# Editing a minibinder against 4-hydroxybenzoyl-CoA reductase subunit gamma

The starting design is a 63-residue helical minibinder that rests two of its helices against the gamma subunit of *Shewanella* 4-hydroxybenzoyl-CoA reductase. Everything said here about binding comes from computed structures, not measurements.

Target sequence: MSQSIKLTINNQAVGPIDVADGVMMIEFLHEYVNLTGTKFGCGAGVCHACTVLVDDEQGISEVVRTCINGVERFNGKRIRTIEGHAKQNSLGEITALSPVQEAFLEHFSFQCGWCTPGFVNESTALLERLKRKPIAKDQVEKVIEDALSEHVCRCTGYVKYYAAVKDLILNTKGLTL

Starting design: RLSRSERFRRRIRAIELIRDRLRARGLMSDDDDDIVFIVVQALLGLDDPELREEVRRYFAARQ

Structure prediction before any mutation:
């Protein structure tokens, strides 16, 4: 059997597309829409490499693992994947990195890069939350740990990701009191 | 769905952007493009196996 999927990915309307039952969101991204940046990790929801952002009507995001959630979970939703964070001109050419991407580049937080999309998405959601509700500077490390601690990076560990996010939060106006 | 030429152009521009950023920071030499490809794939999510070799040949020809 199949279902009709219509959604928005990175501000682009996608669908309607008929999709067989049981297709996971990461399979949909890779095989139906040719967005390969979201990475398959453990397949069991443990490592968080496969996460994307699902935005509600108020622009508040949820971080969702695509390897254990079927595509129907995302039907009618607005999705952001790693391919959508950088700024693009009208020709679709990348003209600037997002603040999180810039910080990870500057700290060289990754090696093989398989875990990087998950860290970018989670960190982006964290910064957006802090913009809405700034925190005291002495709480920055705690909120970073709370957001990122379940993400797994086998190549570098997590130290350079945490350092990049900490510097970014402390150096971005409006995220701390 | 983006056309093949649009996907190609996007990758070329992204690689140029990342090379410039890495060089400005002193994080790579002029001769090491492999790091740039890893960064573009990991950080921007831009990888298309159909285009991978064509993109590498494009930059190799510009040496």
């Amino acid at each position: 059997m199949s279902q009709s999927i219509k959604l928005t990915i990175n501000n682009q309307a996608v669908g309607p597309i008929d999709v067989a039952d049981g297709v996971m969101m990461i399979e949909f991204l890779h095989e139906y829409v040719n967005l390969t940046g979201t990475k398959f990790g453990c397949g069991a929801g443990v490592c968080h490499a496969c996460t994307v952002l699902v935005d509600d009507e108020q622009g508040i995001s949820e971080v969702v693992r695509t390897c254990i959630n079927g595509v129907e979970r995302f039907n009618g939703k607005r999705i952001r994947t790693i391919e959508g964070h950088a700024k693009q001109n009208s020709l679709g050419e990348i003209t600037a990195l997002s603040p999180v991407q810039e910080a990870f580049l500057e700290h060289f937080s990754f090696q093989c890069g398989w875990c990087t999309p998950g860290f970018v998405n989670e960190s982006t959601a964290l910064l957006e939350r802090l913009k809405r509700k700034p925190i005291a500077k002495d709480q920055v490390e705690k909120v970073i740990e709370d957001a990122l601690s379940e993400h797994v990076c086998r190549c570098t560990g997590y130290v350079k990701y945490y350092a990049a996010v900490k510097d970014l939060i402390l150096n971005t106006k409006g995220l701390t009191l | 769905r983006l056309s093949r030429s649009e996907r190609f152009r996007r990758r070329i521009r992204a690689i140029e952007l990342i090379r410039d950023r890495l060089r400005a920071r002193g994080l790579m030499s002029d001769d090491d493009d492999d790091i740039v490809f890893i960064v573009v794939q990991a950080l921007l999510g831009l990888d298309d196996p159909e285009l991978r070799e064509e993109v590498r040949r494009y930059f190799a020809a510009r040496q």

Binder helix 1 forms salt bridges with the target's Glu93, Glu102 and Glu106. Helix 2 lies across a greasy surface that includes target Ile94, Leu97, Leu105, Phe108 and Phe110, and the following loop reaches target Thr36. Each candidate is compared with the reference, the best design up to that point. Edited residues always belong to the binder.

## The end of helix 2 and the arginines of helix 1

The first candidate is Leu17→Gln + Gly45→Arg. Leu17 grazes the target from Ile94 to Leu97, and Gly45 sits near target Gly37, Ile82 and Glu83. The predicted effect is strongly negative. The complex cannot be placed reliably, so there are no new contacts to interpret. Arginine may crowd the site, or glutamine may suit its greasy neighbors poorly.

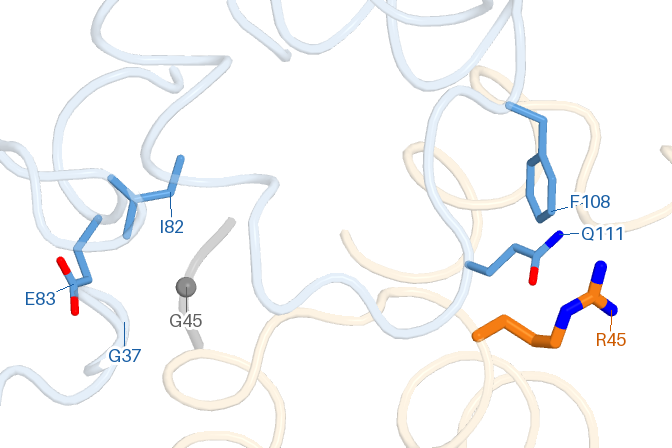
Gly45→Arg, laid onto the earlier design's pose near target Gly37, Ile82 and Glu83, with the old side chain gray, the new one orange and target residues blue. Dashes in these pictures mark polar contacts in a single prediction; only those that persist from model to model count as bonds in the text.

Arg13→Ala + Leu43→Thr + Leu44→Asn replaces a salt-bridge partner of target Glu93 and two leucines that together cover target Ile94, Leu97, Gln101, Phe104, Leu105 and Phe110. The calculation disfavors it. Ala13 touches Glu93 without a salt bridge, Thr43 keeps only Phe110 and a backbone hydrogen bond to Gln101, and Asn44 merely brushes the surface. Lost hydrophobic coverage is the likely cost.

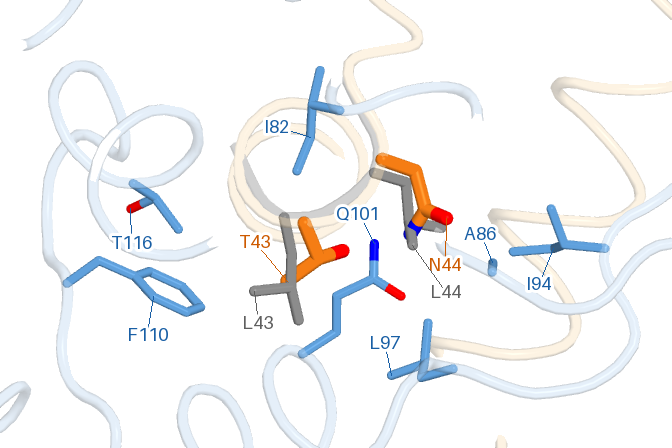
Leu43→Thr + Leu44→Asn among target Ile94, Leu97, Gln101 and Phe110.

In Arg25→Gln + Gly45→Asp, the arginine gives up its salt bridge with target Glu106, and the glycine near target Glu83 takes on a charge. This pair is strongly disfavored by the calculation. Gln25 hydrogen-bonds to target Glu102. Asp45 bonds to the backbone of target Gly37 and pairs with Lys39, but sits close to the like-charged Glu83. Repulsion and crowding may outweigh the new bonds, and binder Asp47 also loses its hold on target Thr36.

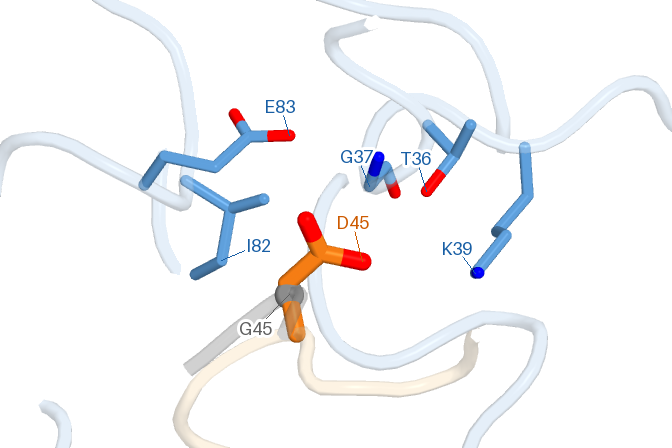
Gly45→Asp beside target Gly37, Lys39 and Glu83.

Next comes Arg13→Asn + Ile18→Met + Ala42→Leu, at positions touching target Glu93, Leu97 and Gly113, respectively. Here the predicted effect is negative. Asn13 makes no lasting contact, Met18 stays on Leu97, and Leu42 spreads to target Lys39 and Trp114. Binder Arg9 loses its hydrogen bond to target Leu91, so a loosened helix 1 could be responsible, though no edit is isolated.

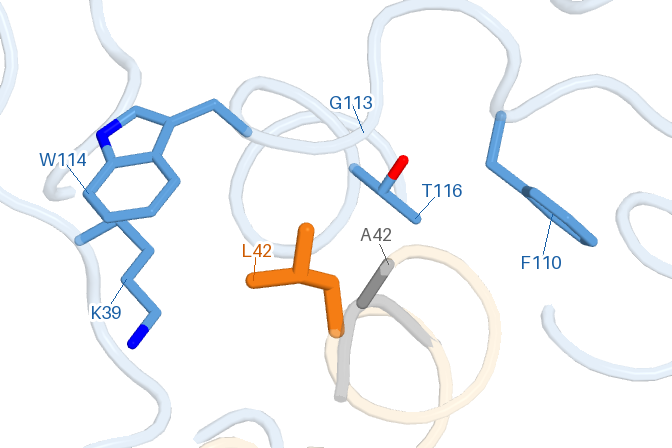
Ala42→Leu near target Lys39, Gly113 and Trp114.

Arg9→Asn + Ala42→Gln alters an arginine bonded to target Glu93 and the Leu91 backbone, plus the alanine on target Gly113. The calculation shows no clear preference. Asn9 leaves the interface, while Gln42 keeps Gly113 and hydrogen-bonds to target Lys39, which also pairs with binder Asp47. Either Arg9 matters little or these gains offset its loss.

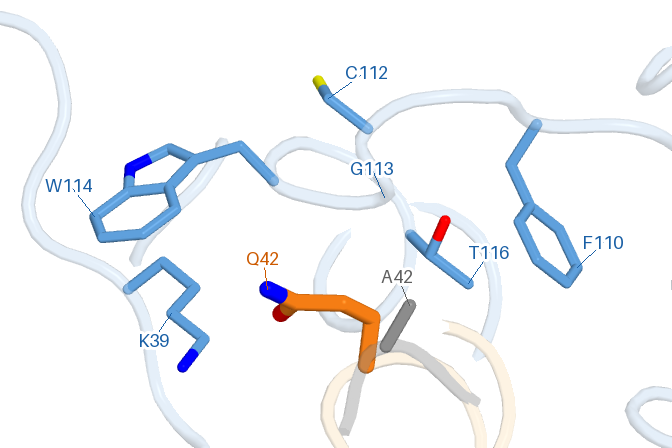
Ala42→Gln near target Lys39 and Gly113.

With Arg9→Phe + Arg13→Asn, both arginines paired with target Glu93 are replaced. The predicted effect is negative. Phe9 finds no stable partner, although Asn13 touches Glu93 and hydrogen-bonds to the backbone of target Ile94. Removing both positive charges from beside the glutamate may cost more than removing one.

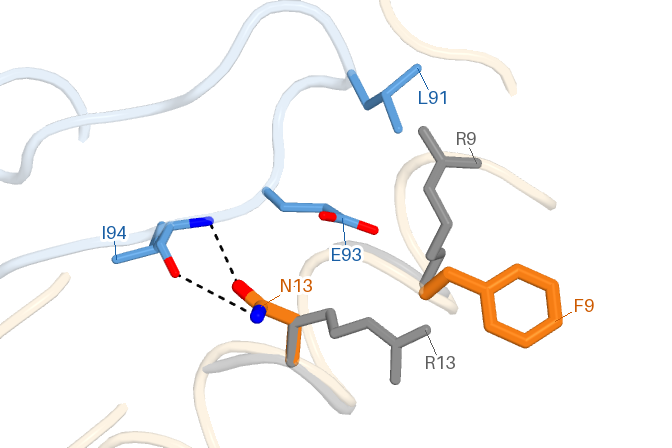
Arg9→Phe + Arg13→Asn beside target Leu91, Glu93 and Ile94.

## The far end of helix 1 and the loop after helix 2

Leu22→Met + Arg25→Leu changes a leucine resting on target Leu105 and the arginine paired with target Glu106. The calculation favors this candidate, and it becomes the reference. Met22 keeps Leu105, Leu25 lies against both Leu105 and Glu106, and binder Leu27 now reaches Leu105 too. Nonpolar cover around that leucine seems to be worth more than the salt bridge, though the two edits share the credit.

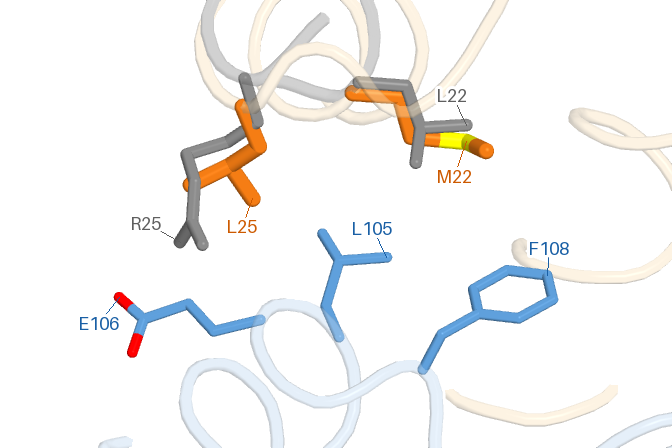
Leu22→Met + Arg25→Leu over target Leu105, Glu106 and Phe108.

Arg13→Asn + Gly45→Tyr removes a salt bridge to target Glu93 and enlarges the glycine that skims target Gly37, Ile82 and Glu83. It is disfavored by the calculation. Asn13 again bonds to the target's Ile94 backbone. Tyr45 contacts target Gly37, Lys39, Ile82 and Pro117 and bonds to the Gly113 backbone, but binder Ala42 loses Gly113 and Thr116. The ring may prop helix 2 away, although Asn13 has also appeared only in disfavored candidates.

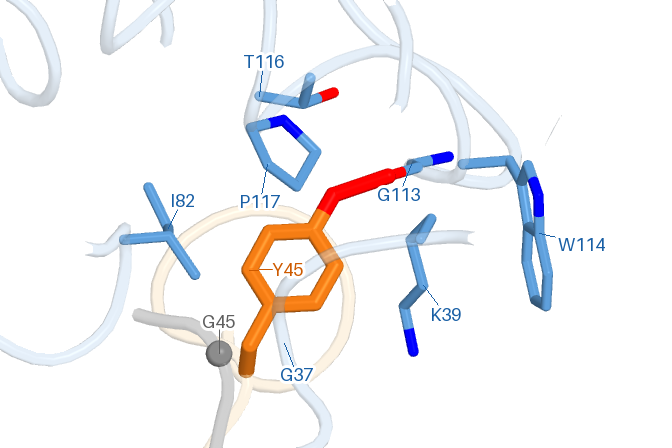
Gly45→Tyr among target Gly37, Lys39, Ile82, Gly113 and Pro117.

Glu6→Leu + Leu46→Tyr + Asp47→Val involves residues in light contact with target Leu91, Ile94 and Thr36, respectively. The predicted effect comes out negative. Leu6 has no lasting partner, Tyr46 meets target Glu83 and Ile94, and Val47 makes a backbone hydrogen bond to Thr36. Binder Arg10 loses its bond to Leu91, but the contacts offer no clear explanation.

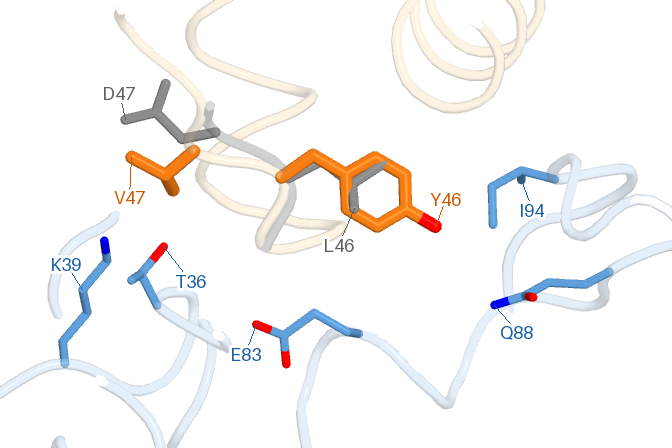
Leu46→Tyr + Asp47→Val near target Thr36, Glu83 and Ile94.

## The hydrophobic surface around target Leu105, Phe108 and Phe110

In Ile38→Met + Phe59→Leu, the isoleucine only brushes target Gln111 and Cys112, and the phenylalanine in helix 3 is off the interface. The predicted effect is neutral. Met38 settles against target Phe110, Gln111 and Cys112, while Leu59 remains out of contact. The methionine's reach brings no evident gain in this pairing.

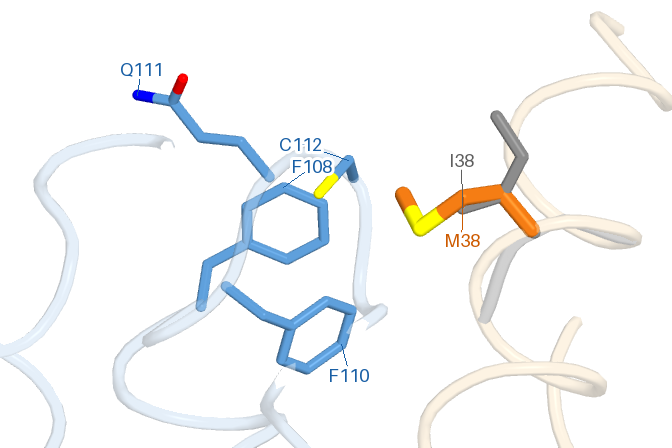
Ile38→Met beside target Phe110, Gln111 and Cys112.

Arg21→Lys + Leu27→Phe replaces an arginine now bridging target Glu102 and Glu106 and a leucine on target Leu105. The calculation puts it level with the reference. Lys21 keeps the Glu102 salt bridge and touches target Leu97 and Leu105. Phe27 shifts to Glu106 and Phe108, and binder Met22 loses Leu105, so gains and losses may cancel.

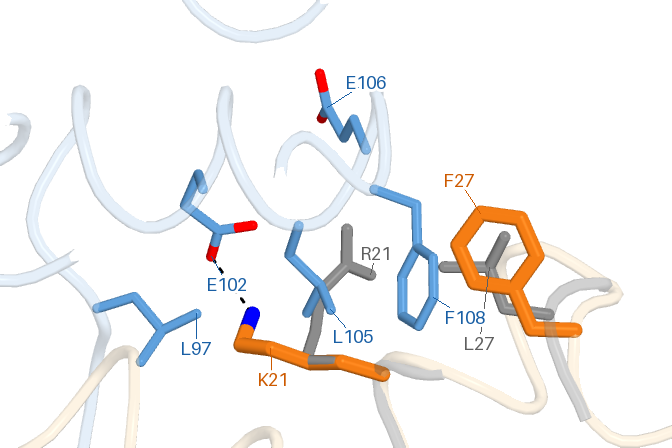
Arg21→Lys + Leu27→Phe along target Leu97, Glu102, Leu105, Glu106 and Phe108.

Leu27→Val + Met28→Gly + Ile38→Met combines the leucine on target Leu105, a loop neighbor with no stable contact, and the isoleucine skimming target Gln111 and Cys112. The predicted effect is positive, making this the new reference. Val27 spans target Leu105, Glu106 and Phe108, Gly28 lies near Phe108, and Met38 again meets Phe110, Gln111 and Cys112. Binder Val39 takes over Phe108 from Ile35. Since Met38 brought no gain earlier, the smaller loop residues may matter, perhaps by letting the loop sit closer.

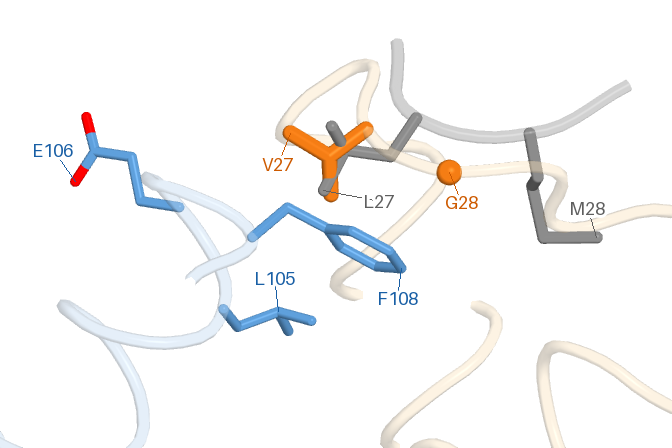
Leu27→Val + Met28→Gly beside target Leu105, Glu106 and Phe108.

Met22→Leu + Met38→Glu swaps out the methionines on target Leu105 and on target Phe110, Gln111 and Cys112. The calculation disfavors the change. Leu22 still touches Leu105, but Glu38 only grazes Gln111, and binder Val27 and Val39 lose contacts. A carboxylate probably fits poorly beside the aromatic surface, although the reversion at 22 may contribute.

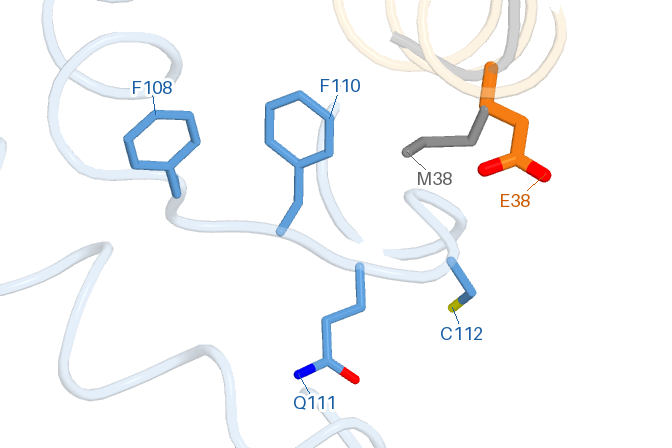
Met38→Glu near target Phe108, Phe110, Gln111 and Cys112.

Gly28→Leu + Leu43→Asn + Leu44→Tyr alters the glycine near target Phe108 and the leucines covering target Leu105, Phe110, Ile94 and Leu97. Its predicted effect is large and negative. Leu28 makes no lasting contact. Asn43 keeps Phe110 and bonds to target Thr116, but loses Leu105 and the backbone bond to Gln101, while Tyr44 trades Ile94 for Gln101. Binder Val27 and Met38 also lose contacts, suggesting a disturbance across the hydrophobic surface.

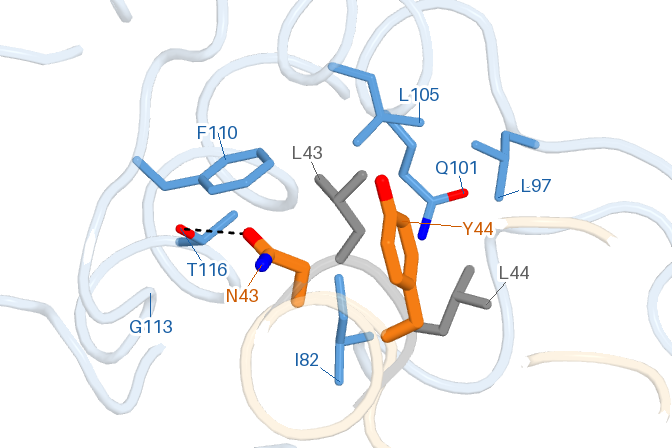
Leu43→Asn + Leu44→Tyr among target Leu97, Gln101, Leu105, Phe110 and Thr116.

## The polar rim and the center of the interface

Arg1→Gly + Arg13→Ala removes a terminal arginine with no target partner and an arginine paired with target Glu93. The predicted effect is negligible. Gly1 stays free, and Ala13 still touches Glu93. This salt bridge appears dispensable with binder Arg9 present, which points to the leucine edits as the trouble in the earlier Ala13 candidate.

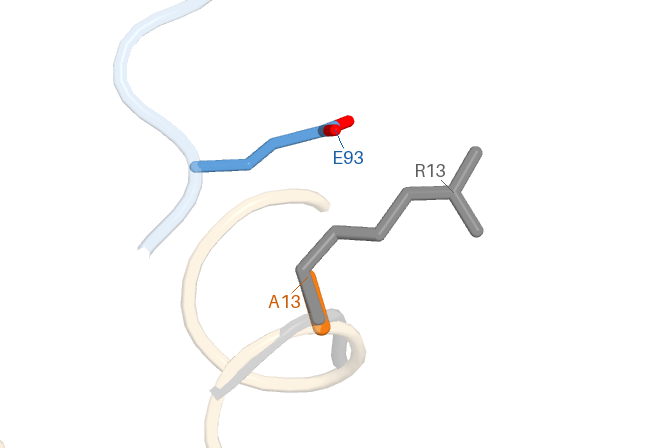
Arg13→Ala beside target Glu93.

In Arg10→Gln + Ile35→Met + Arg57→Glu, Arg10 bonds to the target's Leu91 backbone and touches Gly92, Ile35 brushes target Phe108, and Arg57 is off the interface. The calculation neither favors nor disfavors it. Gln10 bonds to the Gly92 backbone, Met35 rests on Phe108, and Glu57 stays clear. A backbone hydrogen bond needs no charge, which may be why glutamine serves.

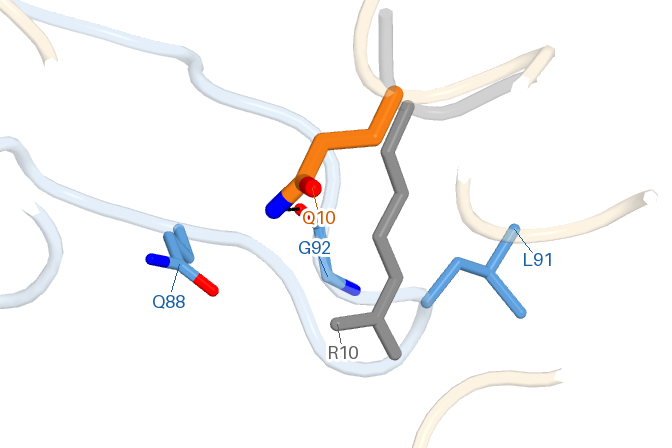
Arg10→Gln near target Gln88, Leu91 and Gly92.

Arg21→Trp + Ala42→Gly replaces the partner of target Glu102 and the alanine nestled against target Phe110, Gly113 and Thr116. This candidate is disfavored by the calculation. Trp21 covers target Leu97, Glu102 and Leu105 without a salt bridge, while binder Met22 and Val27 lose Leu105. Gly42 makes only faint contacts. The bulky ring may displace its neighbors, and glycine removes a methyl group and may weaken the helix.

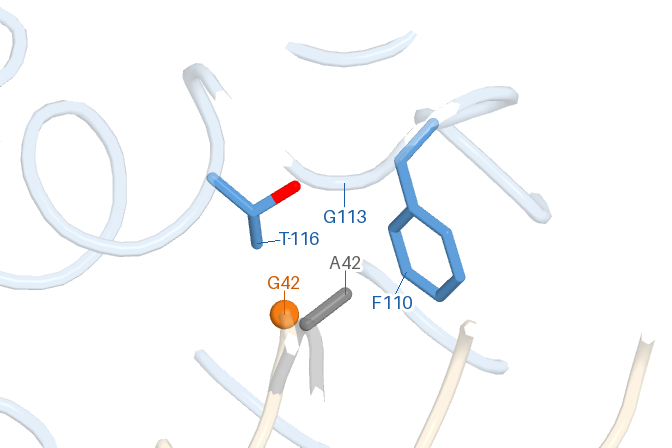
Ala42→Gly near target Phe110, Gly113 and Thr116.

Gly28→Pro + Leu43→Met + Leu44→Trp returns to the glycine by target Phe108 and the leucines on target Leu105, Phe110, Ile94 and Leu97. The calculation strongly disfavors it. Pro28 has no stable partner, Met43 keeps Gln101 and Phe110 but loses Leu105, and Trp44 retains Ile94 and Leu97. Binder Ile18, Val27 and Val39 all lose contacts. The replacements are nonpolar, so shape seems to matter, whether at the leucine positions or in the stiffened loop.

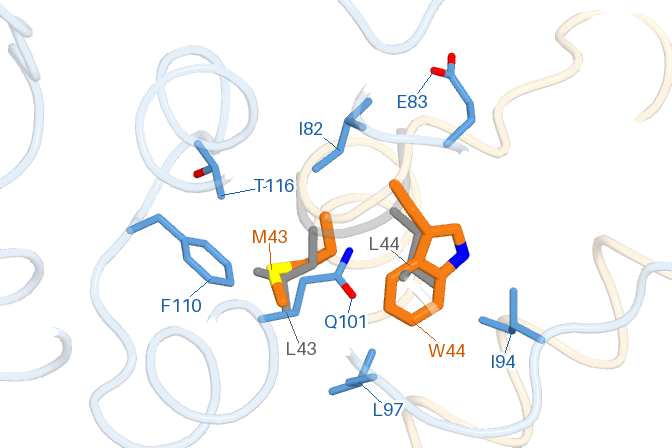
Leu43→Met + Leu44→Trp among target Ile94, Leu97, Gln101 and Phe110.

Arg11→Met + Arg13→Lys + Val40→Met changes two residues without lasting target contacts and the arginine paired with target Glu93. The predicted effect is about nil. Neither methionine engages the target, and Lys13 touches Glu93 without a salt bridge. As with alanine, losing that bridge seems to cost little.

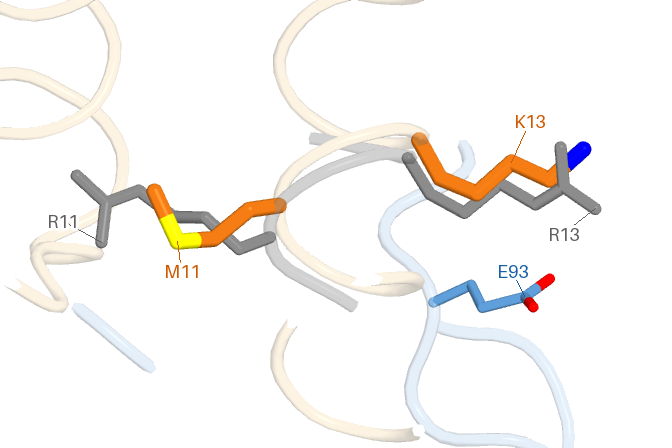
Arg11→Met + Arg13→Lys, with target Glu93.

## The whole interface

The best design carries Leu22→Met + Arg25→Leu + Leu27→Val + Met28→Gly + Ile38→Met. The calculation favors it strongly over the start and models its interface with confidence.

Final design: RLSRSERFRRRIRAIELIRDRMRALGVGSDDDDDIVFMVVQALLGLDDPELREEVRRYFAARQ

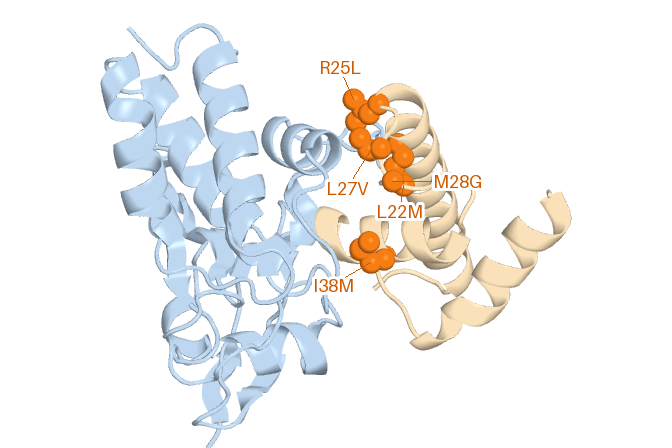
The whole final complex, with the target pale blue, the binder pale orange and the side chains that differ from the start as orange spheres.

The predictions favor close-fitting nonpolar cover of the target's hydrophobic surface. Binder Leu43 and Leu44 appear central, covering target Ile94, Leu97, Leu105 and Phe110, with Leu43 also making a backbone bond to Gln101. Binder Met22, Leu25 and Val27 surround target Leu105, with glycine following at 28, while Met38 and Val39 cover target Phe108 and Phe110. Binder position 42 suits alanine and appears to accept glutamine.

At the rim, the predictions support keeping a positive residue at binder position 21 for target Glu102, and at least one arginine at 9 or 13 for target Glu93. Position 10 can bond to the target backbone with arginine or glutamine.

Although these edits were tested only in combinations, the predictions argue against polar or bulkier replacements for the leucine pair, a negative charge at 38, asparagine at 13, and replacing Gly45, where arginine, aspartate and tyrosine all appeared in disfavored candidates. Extra contacts seem to help little when they cost neighboring residues their fit.